Side-chain changes in a nanobody against a helix-turn-helix protein

The target, a helix-turn-helix domain protein from Spirochaetota: MNRIVHEQSRLKILVHLSAAEAVSFPELKEALGMTAGNLSIQLKTLEENGYIESEKSFVDNKPRTNLRITEAGRDALVEYLEEMEALLASLKKGNGGRS

The starting nanobody: QVQLVETGGGLVQAGGSLRLSCVASGGTFSIDNMGWFRQAPGKERDFVAGIILSSGSTYYQDSVKGRFTISRDNAKNTVYLQMNSLKPEDTAVYYCKATLSTGSRYEPSESVWGRGTLVTVSS

This is the structural model for those sequences.
């Protein structure tokens, strides 16, 4: 199980970004109910692993940081979710297995 | 402490050119972005141009697009504003601004302003 993706806050970030084109830092913070400090730490970990990218710009004369999931991040998220789906299936059918 | 000093202002005839410089100095700092703002008499301070230092991406107020160019010189910690085809309405005090990456690269929050340099464009 991917420990980077498995952590609750990072998993929520990846799921949210997978459903969106690009999300600004304030929008992501509000959507997930995270503190700025914690969100920054989790984003740094995800970016260091290549799972997200940040893009800086000016919007309405103010600097903005936008976040998006990378192809590697999408692949890692899908792999994690497939592993969780298999675990859930084993509970329903007795088709057990842990990876 | 980060300090910004603008130079290059002056008096120029309409249609002329000027090049403004903003030198960043002082302590240990990490700058996320820099920009130029201007304030005409009786007006609010308006955005002119900005540059993201990590990507080199540039941004301009519509009224200056095609006439002004923002650039940087990494070796000198300097940002420039090349102003061409100047018009009397460009007359203003031009301020340099730097936004610092204190604490987090995702939420830069601290800004520093220069003291300004006067640009006067005569008709």
């Amino acid at each position: 199980m991917n420990r980077i993706v498995h952590e609750q806050s990072r998993l929520k970030i990846l799921v949210h970004l997978s459903a969106a084109e690009a999300v600004s830092f304030p929008e992501l913070k509000e959507a997930l109910g995270m503190t700025a400090g914690n969100l920054s730490i989790q984003l740094k970990t995800l970016e260091e692993n290549g799972y997200i990218e940040s893009e800086k710009s000016f919007v309405d004369n103010k600097p903005r940081t936008n976040l998006r999931i990378t192809e590697a991040g999408r692949d890692a998220l899908v792999e994690y979710l497939e592993e969780m789906e298999a675990l859930l299936a084993s509970l329903k059918k007795g088709n057990g297995g842990r990876s | 402490q980060v300090q910004l000093v603008e130079t290059g202002g002056g008096l120029v005839q309409a249609g002329g050119s000027l090049r403004l410089s903003c030198v960043a100095s002082g302590g240990t700092f990490s700058i996320d972005n820099m920009g130029w703002f201007r304030q005409a008499p009786g007006k609010e301070r308006d955005f002119v141009a900005g540059i993201i230092l990590s990507s080199g991406s540039t941004y301009y107020q519509d009224s200056v697009k095609g006439r002004f160019t923002i650039s940087r010189d990494n070796a000198k910690n300097t940002v420039y504003l090349q102003m061409n085809s100047l018009k009397p309405e460009d007359t203003a005090v031009y301020y340099c601004k730097a936004t610092l990456s204190t604490g987090s690269r995702y939420e830069p929050s601290e800004s520093v302003w220069g003291r300004g340099t006067l640009v006067t464009v005569s008709s």

The target site spans helices (F25, S40, L43, K44, E47) and strands (S54, K56, S57, F58, P63, T65, L67). The nanobody's CDR3 reaches the helices, while its N33, F47, I52 and Y59 gather around target F58. Numbering is sequential along each chain, not by an antibody scheme.

Structures and binding effects here are computed estimates, and none has been measured. Each variant is compared with the parent sequence, the best design up to that point. All changes are in the binder.

1. Predicted affinity for the I51P/Y59W variant drops sharply. In the parent's CDR2, I51 grazes target F58, and Y59 rests against target S57 and F58. The variant cannot be placed reliably. Proline may distort the backbone, or tryptophan may be too bulky.

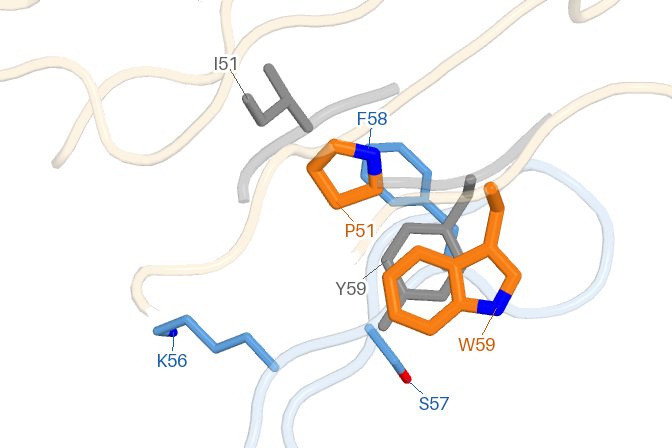
I51P/Y59W overlaid on the parent's pose near target K56, S57 and F58, with old side chains gray, new ones orange and target residues blue. The close-ups each come from a single predicted structure, whose polar contacts are dashed; only those that persist from model to model count as bonds in the text.

2. G50W/Y59I is flagged for a large fall in predicted affinity. Again no dependable pose emerges. Glycine 50 lies just within reach of target F58, so tryptophan could crowd it, while isoleucine removes the neighboring ring at 59.

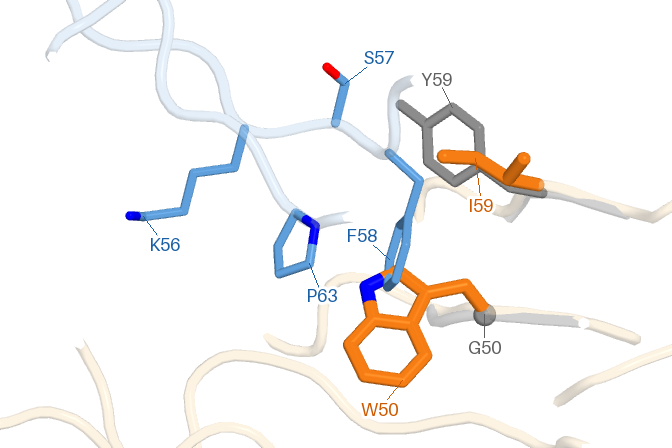
G50W/Y59I overlaid on the parent's pose near target S57, F58 and P63.

3. If T99W/R105P is introduced, predicted binding improves. In CDR3, T99 only brushes target P63, whereas tryptophan covers both F58 and P63, plausibly burying more nonpolar surface. Proline gives up arginine's salt bridge to target E47 but keeps the backbone hydrogen bond to K56. Binder D32 loses its packing against that lysine. This variant becomes the parent sequence.

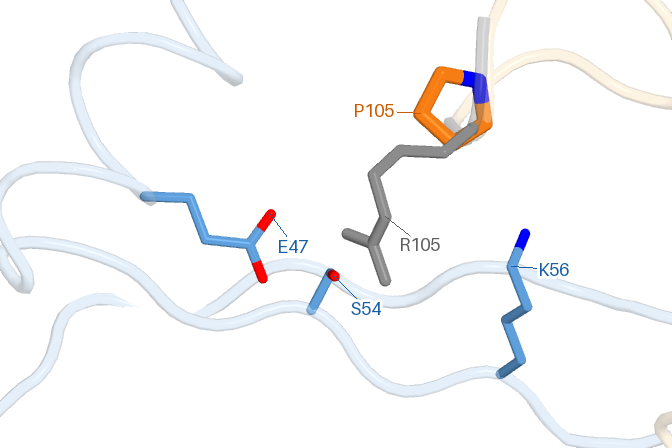
R105P with target E47, S54 and K56.

4. For the binder carrying Y59F/Y106G, predicted association is on par with the parent. Phenylalanine preserves the contacts with target S57 and F58. Glycine gives up Y106's hydrogen bond to target E47 and its broad packing, including F25, L43 and L67. Binder S104 and P105 settle against target S40 and L43, which may compensate. The parent is retained.

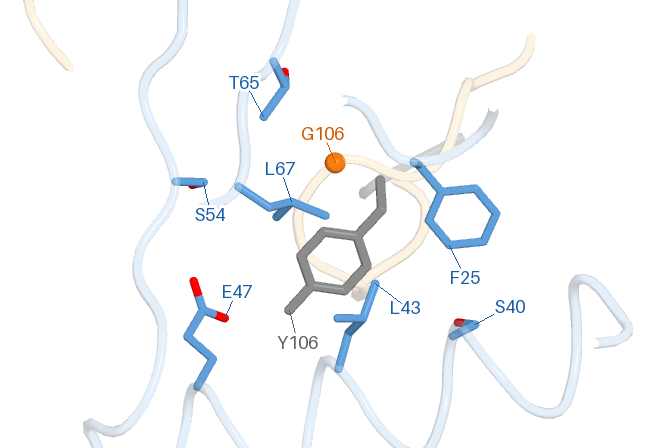
Y106G with target F25, S40, L43, E47 and L67.

5. The I52L/S104G variant is predicted to bind less tightly than the parent. Leucine touches target K56 and F58 as isoleucine does, but glycine loses serine's hydrogen bond to target S40. That loss is a plausible cause, though leucine's different shape could also matter.

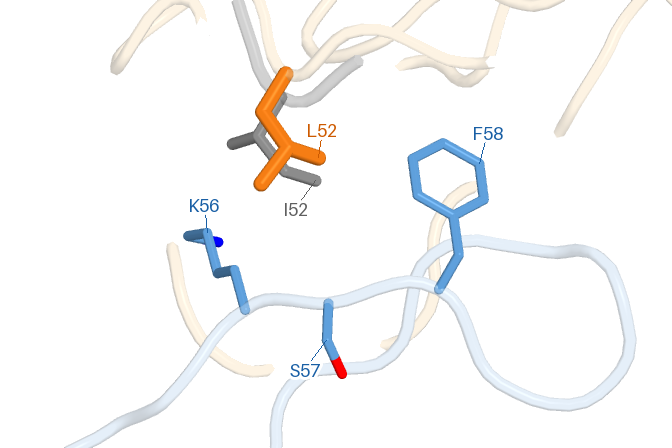
I52L with target K56, S57 and F58.

6. G50Y/Y106T is computed to be unfavorable. Y50 reaches target F58 and P63, but the pose shifts and binder I52 and W99 lose F58, suggesting that the new ring displaces them. T106 touches target F25 and S40 and forms a backbone hydrogen bond to T65, without tyrosine's bond to E47.

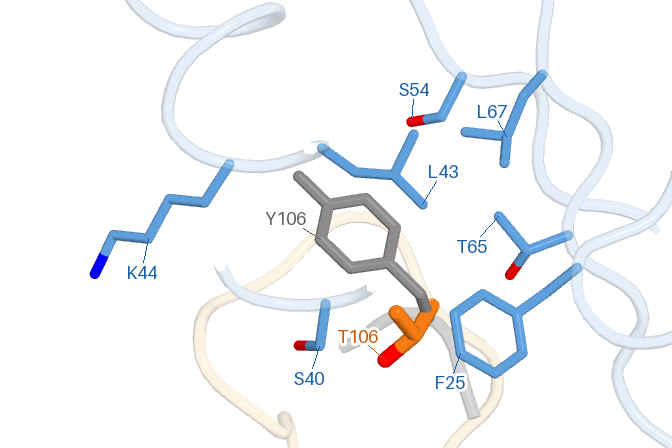
Y106T with target F25, S40, L43 and T65.

7. Predicted affinity for the N33A/S101I variant goes up. In CDR1, alanine keeps asparagine's contacts with target F58 and P63, and a methyl group may suit this nonpolar patch better than an amide. Binder D32 regains its packing against target K56. Position 101 has no lasting target contact before or after, so its contribution is unclear. Both changes enter the parent sequence.

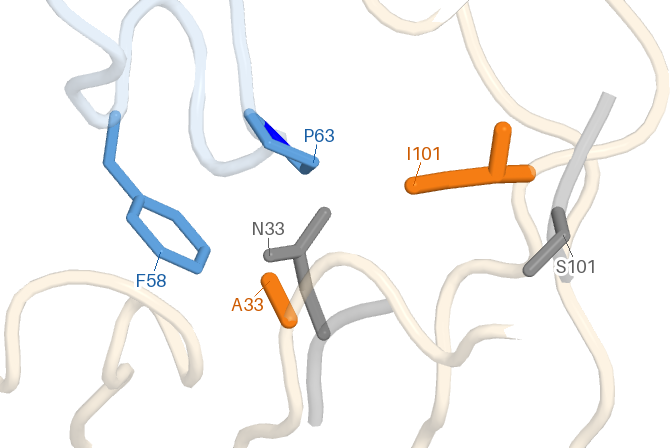
N33A/S101I with target F58 and P63.

8. S104P/Y106I registers a steep decline in predicted affinity. Proline lies against target G37 and S40 but cannot supply serine's hydrogen bond. Isoleucine retains target F25 and makes backbone hydrogen bonds to K56 and T65, yet loses L43, K44, E47, S54 and L67. A new salt bridge from binder E107 to target R64 is apparently not enough.

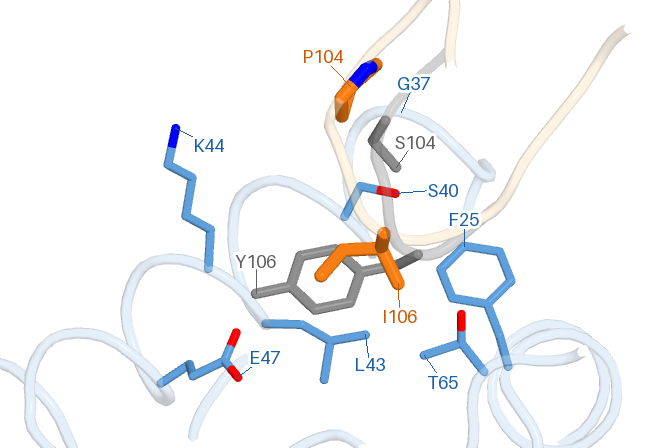
S104P/Y106I with target F25, G37, S40, L43 and E47.

9. With A33N/W99T, the predicted verdict is severe impairment. Both positions revert to their starting residues. Asparagine still meets target F58 and P63, but threonine only skims P63, where tryptophan spans F58, K62 and P63. The lost aromatic surface is the likelier explanation.

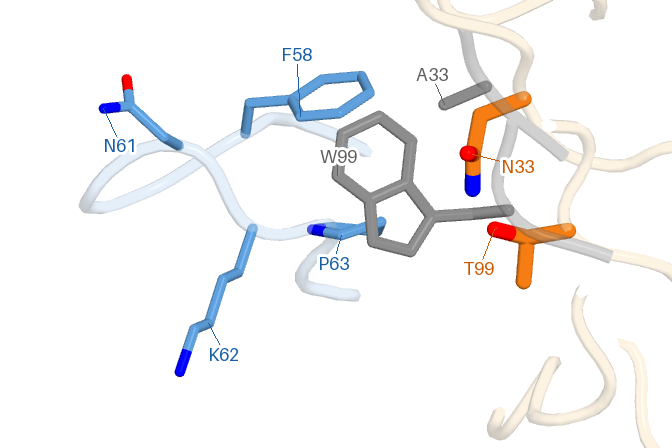
A33N/W99T with target F58, K62 and P63.

10. For the binder carrying S104E/Y106M, modelled association is disfavored. Glutamate forms a salt bridge with target K44, and its backbone bonds to S40. Methionine keeps target F25, L43 and L67 and adds backbone hydrogen bonds, but loses the bond to E47. Binder E107 also pairs with target R64. With so much gained, the contacts do not readily explain the decline.

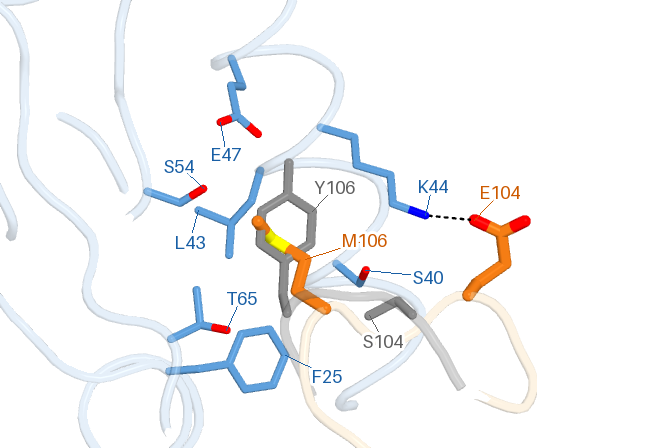
S104E/Y106M with target F25, S40, K44 and E47.

11. The D32T/S109R variant is expected to bind more weakly than the parent. Neutral threonine loses aspartate's salt bridge to target K56 and scarcely reaches that residue, which suggests the charge pair is useful. In CDR3, arginine trades serine's faint contact with target P63 for no stable partner.

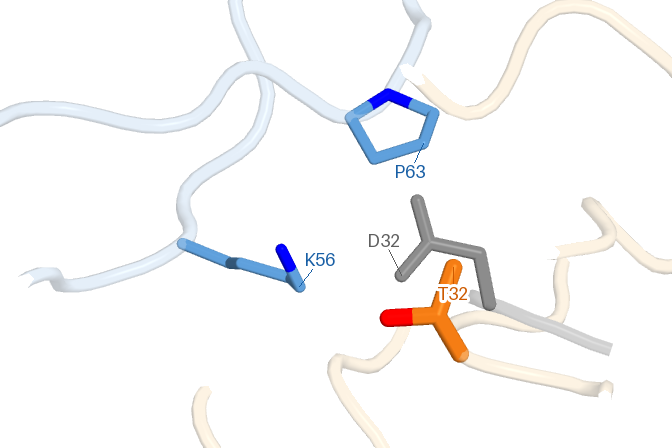
D32T with target K56 and P63.

12. A33T/W99N is strongly unfavorable in the prediction. Both new residues touch target P63, but both lose F58, and position 99 also loses K62. Small polar side chains seem a poor substitute for the alanine and tryptophan pair on this patch.

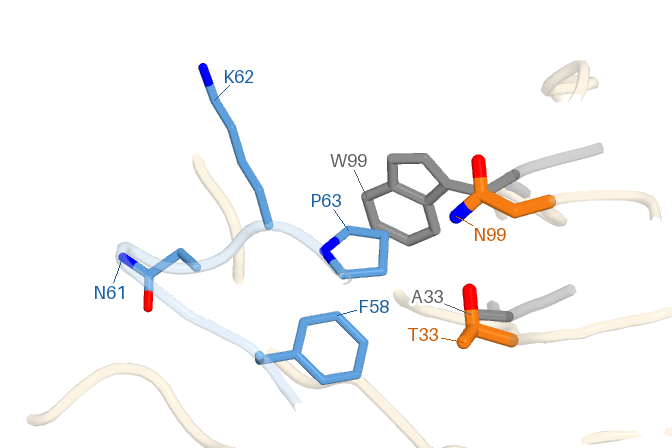
A33T/W99N with target F58, K62 and P63.

13. Predicted affinity for the S104F/S109R variant goes down. Phenylalanine exchanges the hydrogen bond to target S40 for contact with A36 and G37, and R109 again finds no steady partner. Since S109R appears in both this variant and variant 11, it may contribute to both declines.

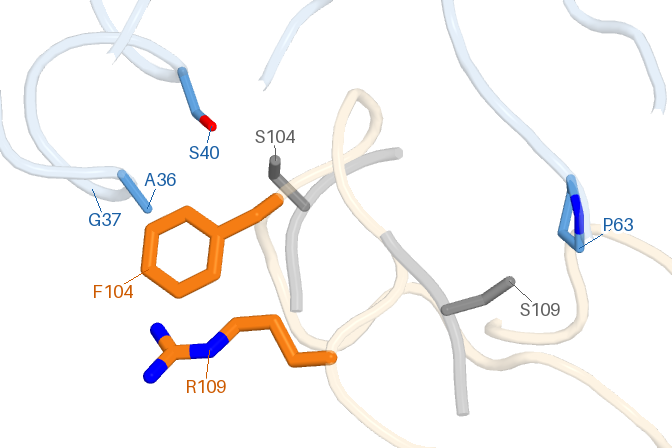
S104F/S109R with target A36, G37, S40 and P63.

14. W99T/P105R is flagged for a major loss of predicted affinity. Arginine restores the salt bridge to target E47, but threonine holds only P63, and binder A33 loses target F58. Together with variants 9 and 12, this points to the large ring at 99 as important, although it is never changed alone.

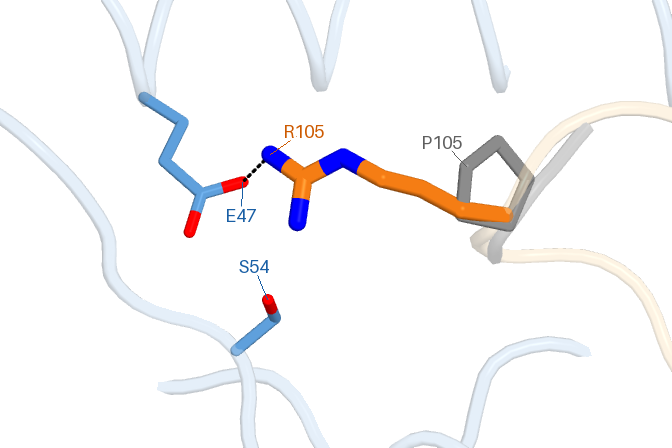
P105R with target E47 and S54.

15. If W99Y/P108V is introduced, predicted binding is impaired. Tyrosine preserves the contacts with target F58, K62 and P63 and adds a hydrogen bond to the backbone of N61. Valine loses proline's contact with target P26 and only grazes P63. The cost may come from the smaller ring or from loosening CDR3.

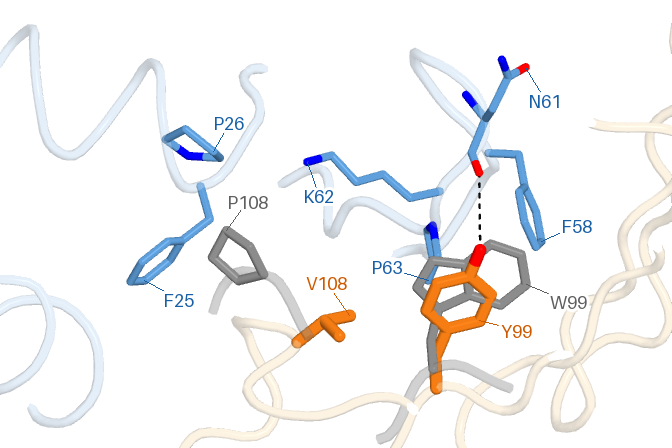
W99Y/P108V with target P26, F58, N61 and P63.

16. For the binder carrying Y106A/E107N, predicted association is strongly disfavored. Neither new residue keeps a steady target contact. Y106's packing and bond to target E47 disappear, as do E107's contact with target F25 and hydrogen bond to S40. Binder P105 also releases target K56. Since variant 4 tolerates glycine at 106, losing both neighbors' contacts together may be what matters.

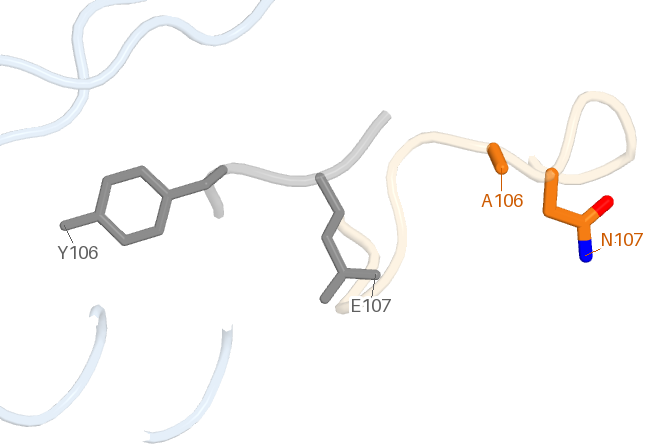
Y106A/E107N, with the parent binder overlaid on the variant's pose and no target residue near enough to draw.

The best design is variant 7, which carries N33A/T99W/S101I/R105P relative to the start. It is predicted to bind far better than the starting nanobody, with moderate confidence in the modelled interface.

Its sequence: QVQLVETGGGLVQAGGSLRLSCVASGGTFSIDAMGWFRQAPGKERDFVAGIILSSGSTYYQDSVKGRFTISRDNAKNTVYLQMNSLKPEDTAVYYCKAWLITGSPYEPSESVWGRGTLVTVSS

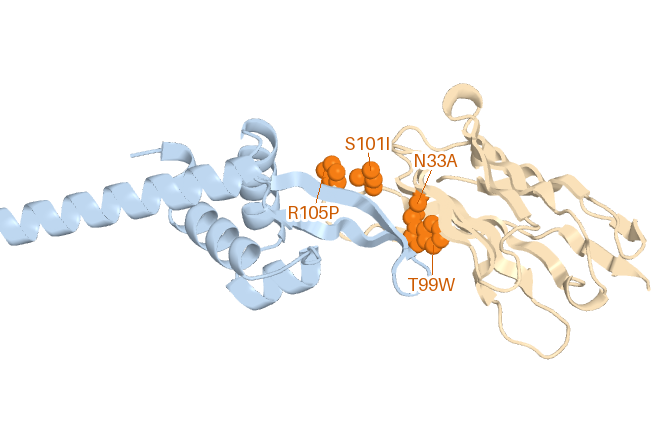
The final complex, with the target pale blue, the binder pale orange and the changed side chains as orange spheres.

The predictions favor covering target F58 and P63 with a large aromatic residue at binder position 99, preferably tryptophan, beside a small nonpolar residue at 33. Binder F47, I52 and an aromatic ring at 59 complete that cluster. Target K56 is served by an acid at binder 32 and the backbone of P105.

On the helical side, the predictions favor binder S104 and E107 hydrogen bonding to target S40, and P108 resting on target P26. Binder Y106 spans target F25, L43 and L67 and bonds to E47, although one variant with glycine there holds level.

The predictions argue against small polar residues at 99, bulky rings at 50, arginine at 109 and stripping 106 and 107 together. Extra salt bridges do not by themselves signal improvement. Because the changes come in pairs, these preferences for single positions remain inferences.